Target, the bacterial biotin carboxyl carrier protein of acetyl-CoA carboxylase: MEIEDIRKLIELMRENDLTEFEMEDQGFRISLKRGTAEVSNQSMATGIMPVPTAPPATPSQPPAQPGSVETKDEEGGLIPIKAPMVGTFYRASSPEADPFVSLGQEIEEDSVVCIIEAMKVMNEIKAETKGIIRKILVENATPVEFGQVLFLVEPR

Starting design, a 63-residue minibinder: GYPHGRIRVRIEFKSGFAYWFNLDALTDRDMEEHFRLSPMSRREKRGFRRRVRFLRRVERRRQ

The binder's first strand pairs with an acidic target strand around E20 to E24, and its second with target M122 and E124. Its first helix lies against target M119 and V121, and its second against target L9, L12 and F21. All structures here are computed, and every binding outcome is a prediction drawn from them, not a measurement. Each round changes the template, meaning the best design so far.

## Round 1

Problem: Binder loop residue S38 rests against target M85. What does S38I do to binding?

Solution: It is predicted to impair binding. Isoleucine still meets M85, but neighbouring binder P39 no longer does, and binder K14 loses its salt bridge to target D17. The branched side chain may shift the loop.

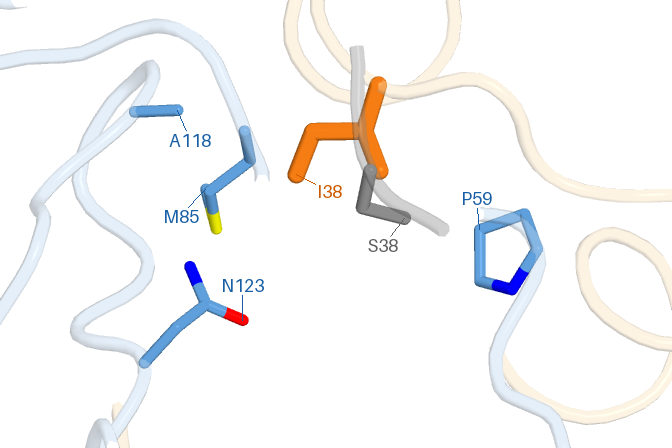
S38I near target M85, A118 and N123, with the old side chain gray, the new one orange and target residues blue. These views use one predicted model apiece and draw its polar contacts as dashes; some don't hold up in repeat predictions, and the text doesn't count them.

## Round 2

Problem: Binder F21, in the second strand, lies against target V121, which F48 in the second helix only grazes. After F21I/F48M, how well does this binder bind?

Solution: Probably far less well, and the model cannot place it reliably. The rings may support the binder's fold, though the two effects cannot be separated.

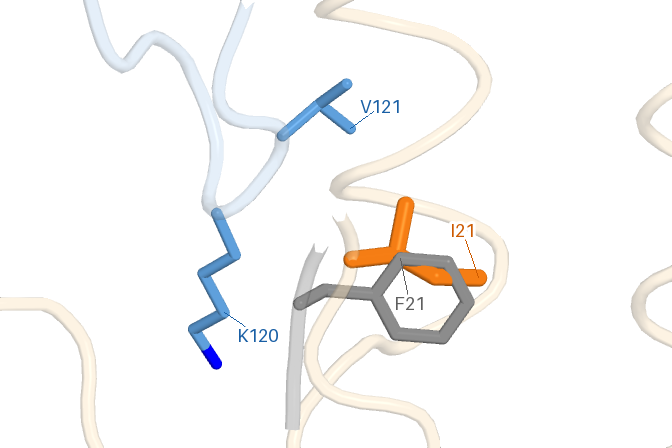
F21I beside target K120 and V121.

## Round 3

Problem: Binder E12, in the first strand, pairs its backbone with target T19 and E20. Loop residue L26 brushes target M119, K120 and V121. Is E12P/L26R affinity-enhancing, affinity-reducing or affinity-neutral?

Solution: Strongly affinity-reducing in the prediction, with no dependable binding arrangement. Proline lacks the backbone NH used in strand pairing, and arginine puts charge in a hydrophobic position. Either could be responsible.

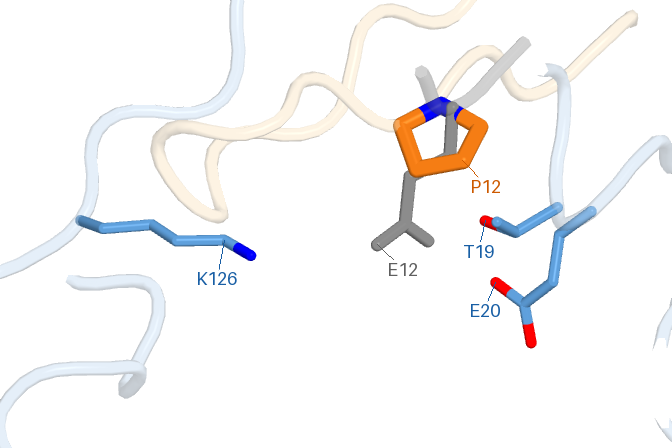
E12P, laid onto the earlier design's pose, with target T19, E20 and K126.

## Round 4

Problem: Binder loop residue R6 forms a salt bridge with target D25 and touches Q26. A18, in the second strand, pairs with target E124. How does R6K/A18L affect binding?

Solution: It is expected to impair binding. The complex is too uncertain to reveal contacts, so shorter reach from lysine and crowding by leucine remain guesses.

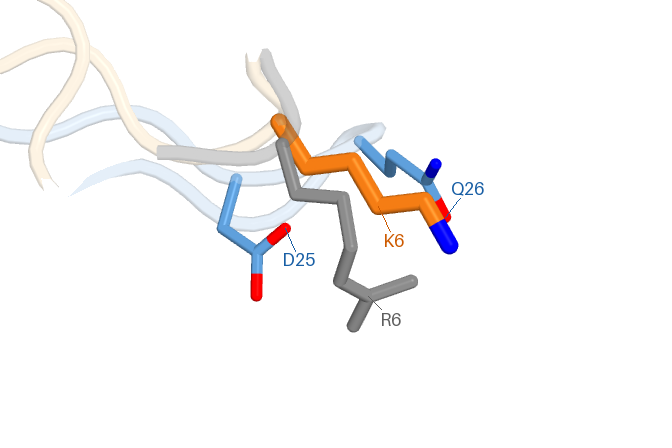
R6K, laid onto the earlier design's pose, with target D25 and Q26.

## Round 5

Problem: Strand pairing holds binder E12 close to target E20, another negative charge. How well does the binder bind after E12K?

Solution: Better than before, the model predicts. K12 keeps the pairing, adds a hydrogen bond to target T19 and forms a salt bridge with E20. Binder R10 also gains a bridge to target E22, although K14 loses its bridge to target D17. Turning repulsion into attraction probably explains the gain. E12K enters the template.

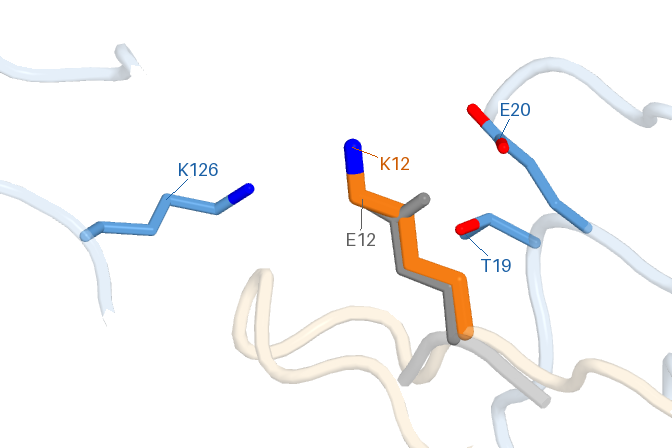
E12K with target T19, E20 and K126.

## Round 6

Problem: Binder K12 now offers target E20 both backbone pairing and an opposite charge. Categorise K12I by its effect on affinity.

Solution: Predicted to be affinity-reducing. Isoleucine retains the backbone bonds and touches E20, but the salt bridges to it from binder positions 10 and 12 disappear. Isoleucine suits strands, so the missing charge is the likely cause.

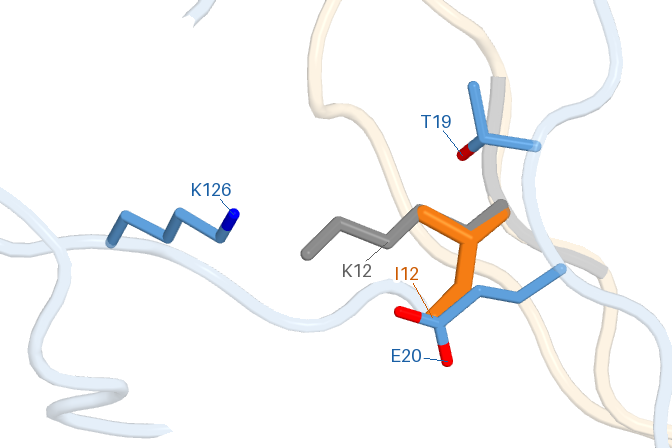
K12I with target T19, E20 and K126.

## Round 7

Problem: Binder loop residue L26 makes only glancing contact with target M119, K120 and V121. What does L26K do to binding?

Solution: It severely impairs predicted binding, leaving no reliable placement. Lysine may be repelled by target K120 or disturb the binder's own packing. This suggests that L26R could have contributed to the loss in round 3.

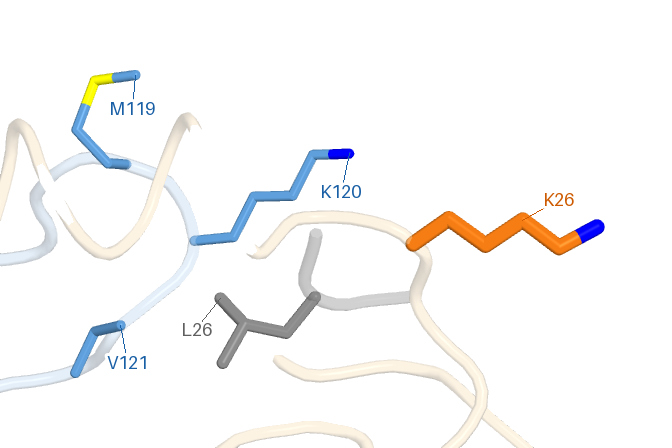
L26K, laid onto the earlier design's pose, with target M119, K120 and V121.

## Round 8

Problem: Binder L55, in the second helix, sits against target F21. After L55V, how well does this binder bind?

Solution: Much less well, according to the model. Valine still reaches target F21, and scattered contact shifts elsewhere do not explain so large a drop. Its shorter, beta-branched side chain may fill the space poorly and favor the helix less.

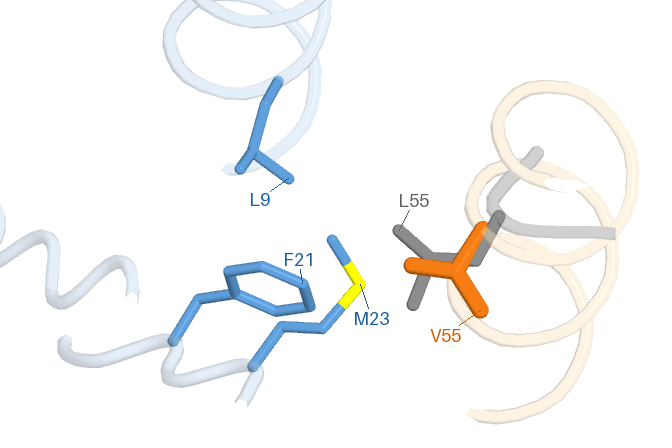
L55V near target L9, F21 and M23.

## Round 9

Problem: Binder loop residue Y2 lies among target Y90, A92 to P95 and M122. R61, in the second helix, forms a salt bridge with target D5. How would you categorise Y2F/R61Y?

Solution: Affinity-reducing, as modelled. F2 keeps the packing but loses hydrogen bonds to target Y90 and A92, while Y61 finds no lasting contact. Either loss of polar interactions could matter.

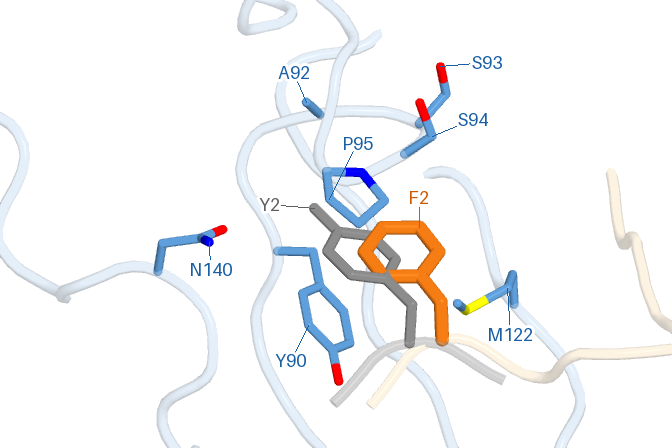
Y2F among target Y90, A92, P95 and M122.

## Round 10

Problem: Binder H34, in the first helix, nestles against target A118, M119 and V121 and hydrogen bonds to N123. Explain what H34R does to binding.

Solution: It is predicted to impair binding greatly, and no trustworthy complex emerges. A long, charged side chain probably fits poorly into this largely hydrophobic patch.

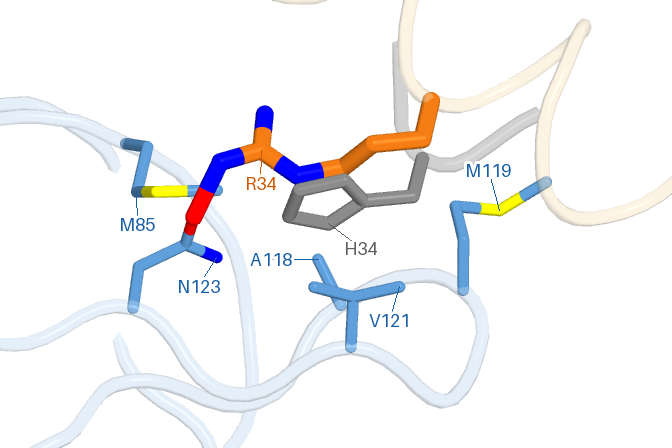
H34R with target A118, M119, V121 and N123.

## Round 11

Problem: Binder loop residue P3 touches target E117, K120 and M122. R10, in the first strand, forms salt bridges with target E20, E22 and E124. How well does the binder bind after P3R/R10Y?

Solution: About as well as before, by prediction. R3 has no stable partner, while Y10 keeps its backbone pairing and lies against target E22 and E124. New bonds from binder H4 to target E117 and binder R61 to target E2 may offset the lost bridges. The template stays as it is.

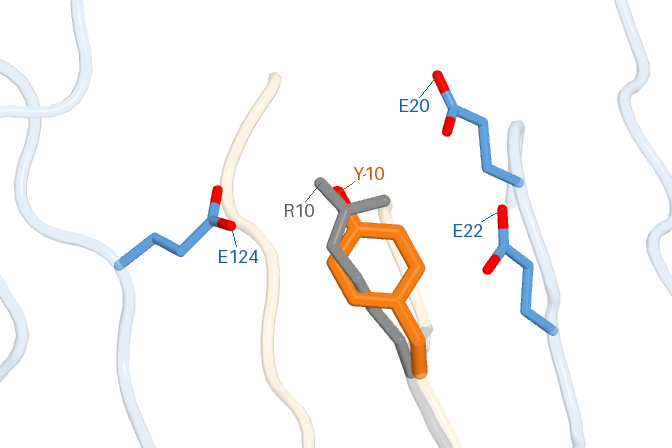
R10Y with target E20, E22 and E124.

## Round 12

Problem: Binder W20, in the second strand, pairs with target M122 and also touches S93, I115 and E124. Is W20R affinity-enhancing, affinity-reducing or affinity-neutral?

Solution: Strongly affinity-enhancing in the model. Arginine gives up target I115, keeps S93 and M122, and forms a salt bridge with E124. Its long stem probably preserves enough packing while its tip complements the acidic surface. W20R joins the template.

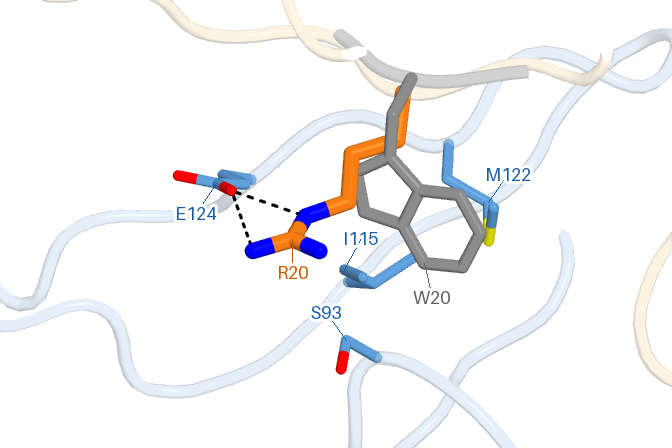
W20R with target S93, I115, M122 and E124.

## Round 13

Problem: Binder I7, in the loop before the first strand, contacts target M23 and D25. What does I7L do to binding?

Solution: It sharply impairs predicted binding. Leucine touches the same two residues, so the contacts offer no clear explanation. Isoleucine's branching may help hold the backbone extended.

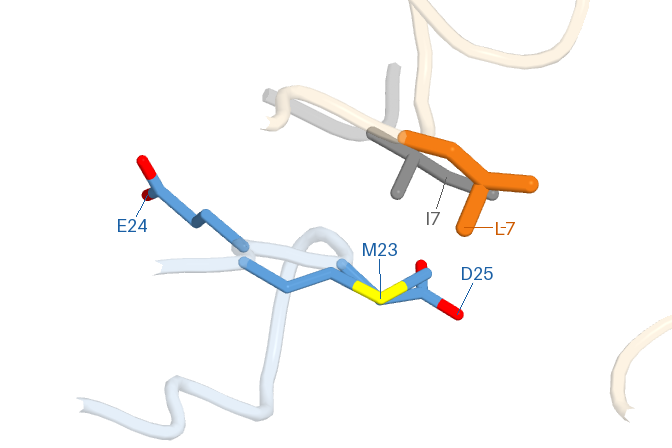
I7L beside target M23, E24 and D25.

## Round 14

Problem: Binder F21 touches target V121. R51, in the second helix, hydrogen bonds to the backbone of target L9 and L12 and lies against M13, L18 and the target's own F21. After F21L/R51N, how well does this binder bind?

Solution: It is expected to bind better. Both new residues only skim the target, but binder L26 now settles on target V121, and binder R43 hydrogen bonds to the backbone of target E15. The smaller side chains may let their neighbours move closer, though neither change can be credited alone. Both enter the template.

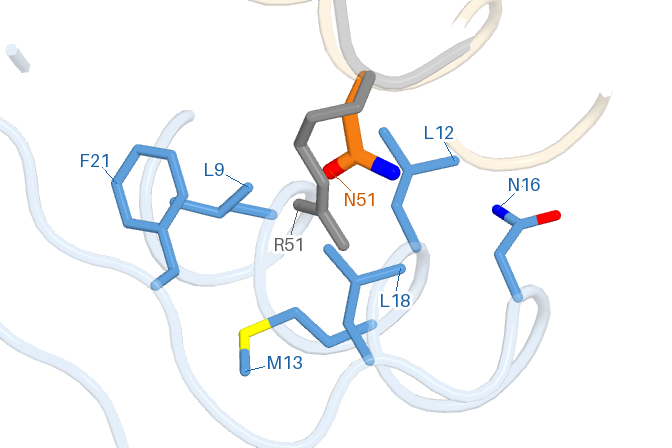
R51N near target L9, L12, N16 and L18.

## Round 15

Problem: Binder H34 still contacts target A118, M119 and V121 and hydrogen bonds to N123. Categorise H34F.

Solution: Affinity-neutral by prediction, so it is not kept. Phenylalanine loses target N123, retains the other three and adds M85. Taken with H34R, this suggests that a compact ring matters more here than the hydrogen bond.

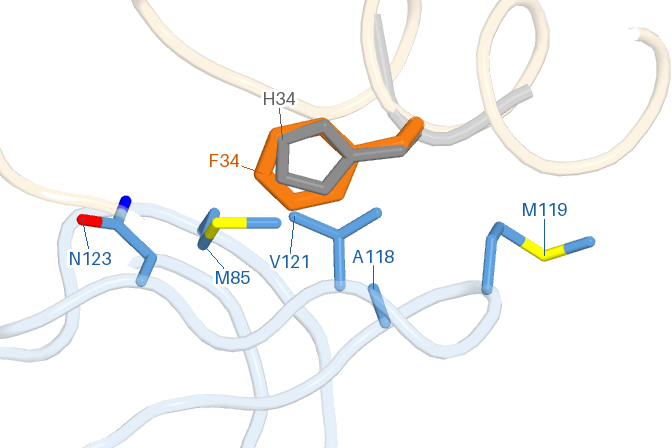
H34F with target M85, A118, M119, V121 and N123.

## Round 16

Problem: Binder R20 touches target S93 and M122 and forms a salt bridge with E124. How does R20E affect binding?

Solution: It impairs modelled binding. Glutamate keeps the pairing and packing with M122 but loses S93 and the bridge. Arginine outranks both tryptophan and glutamate, which points to a preference for positive charge beside target E124.

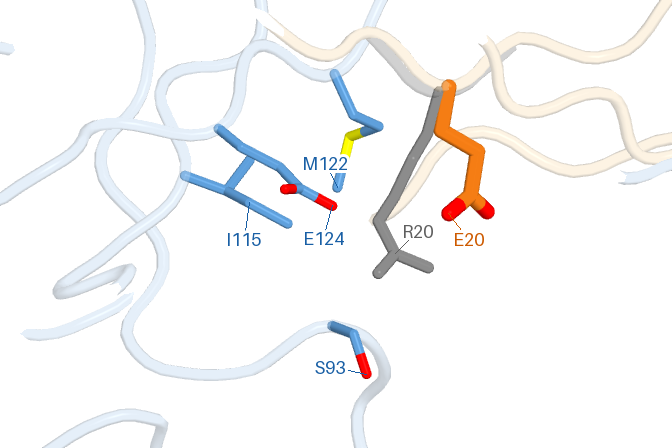
R20E with target S93, I115, M122 and E124.

## Round 17

Problem: Binder R8, at the start of the first strand, holds target E24 through backbone pairing and a salt bridge. How well does the binder bind after R8P?

Solution: Predicted binding is about the same, and the template stands. Proline keeps a backbone bond, presumably through its carbonyl, and rests against E24. The salt bridge goes, as do binder R6's contacts with target D25 and Q26, so these may contribute little.

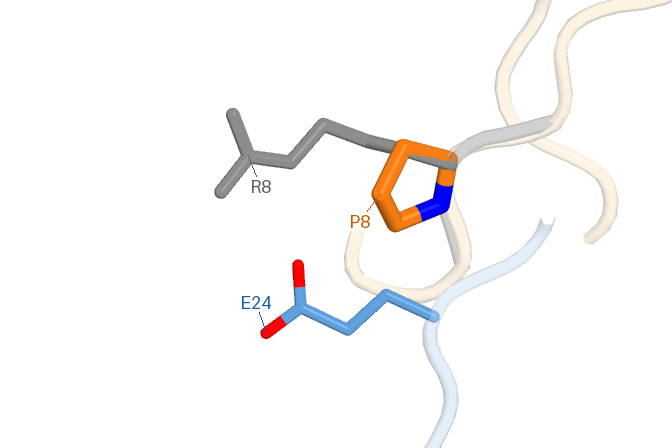
R8P beside target E24.

## Round 18

Problem: Binder D30, in the first helix, touches target M119. Which affinity category fits D30E?

Solution: Affinity-neutral, as computed, and it is not adopted. The longer side chain keeps M119 and reaches target K120 to form a salt bridge. The cost of ordering two flexible side chains may cancel the attraction.

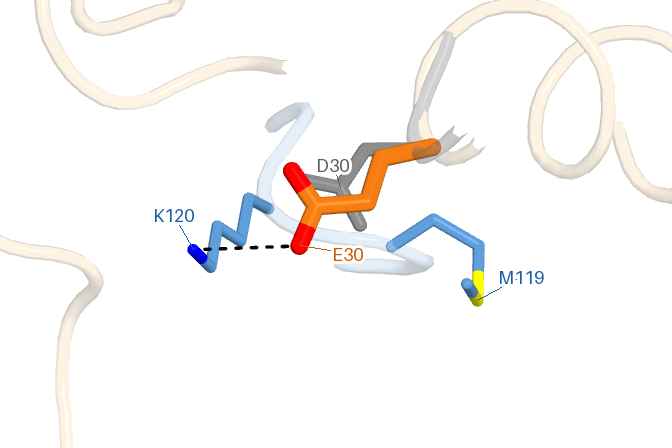
D30E with target M119 and K120.

## Round 19

Problem: Binder V9, in the first strand, lies against target F21 and M23. What does V9M do to binding?

Solution: It leaves predicted binding essentially unchanged, so the template keeps valine. Methionine meets the same residues, and binder L55 gains contact with target M23. The site seems to accept either hydrophobic shape.

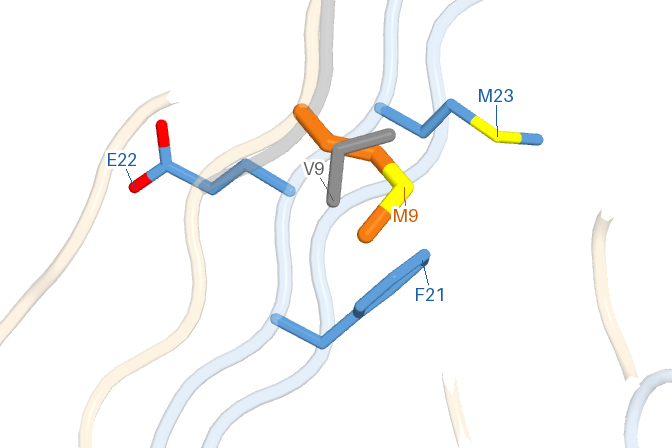
V9M with target F21, E22 and M23.

## What the target wants

The best design carries E12K/W20R/F21L/R51N: GYPHGRIRVRIKFKSGFAYRLNLDALTDRDMEEHFRLSPMSRREKRGFRRNVRFLRRVERRRQ

Its interface is modelled with confidence, and it is predicted to bind far better than the starting design.

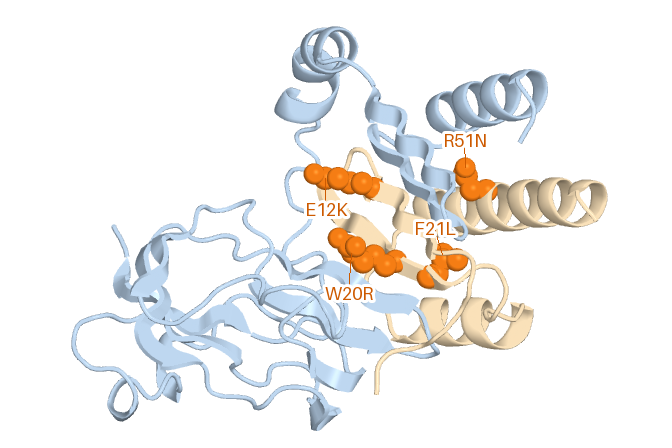
The final complex, with the target pale blue, the binder pale orange and side chains that differ from the start as orange spheres.

The predictions favor a binder that pairs its strands with both target strands and places positive side chains beside their glutamates: lysine at binder position 12 for target E20 and, above all, arginine at 20 for target E124. Salt bridges are not equally useful everywhere, since adding one at binder position 30 or removing one at 8 makes little difference.

Elsewhere they favor well-fitted hydrophobic groups and rings. In the binder, that means isoleucine at 7, valine or methionine at 9, leucine at 26 and 55, and histidine or phenylalanine at 34. Binder L21 and N51 are favored as a pair, as is keeping Y2 and R61.

The predictions argue against positive charge at binder positions 26 and 34, glutamate at 12 or 20, and isoleucine at 38. They also warn against assuming that similar side chains are interchangeable: I7L and L55V keep their target partners yet lose much predicted affinity.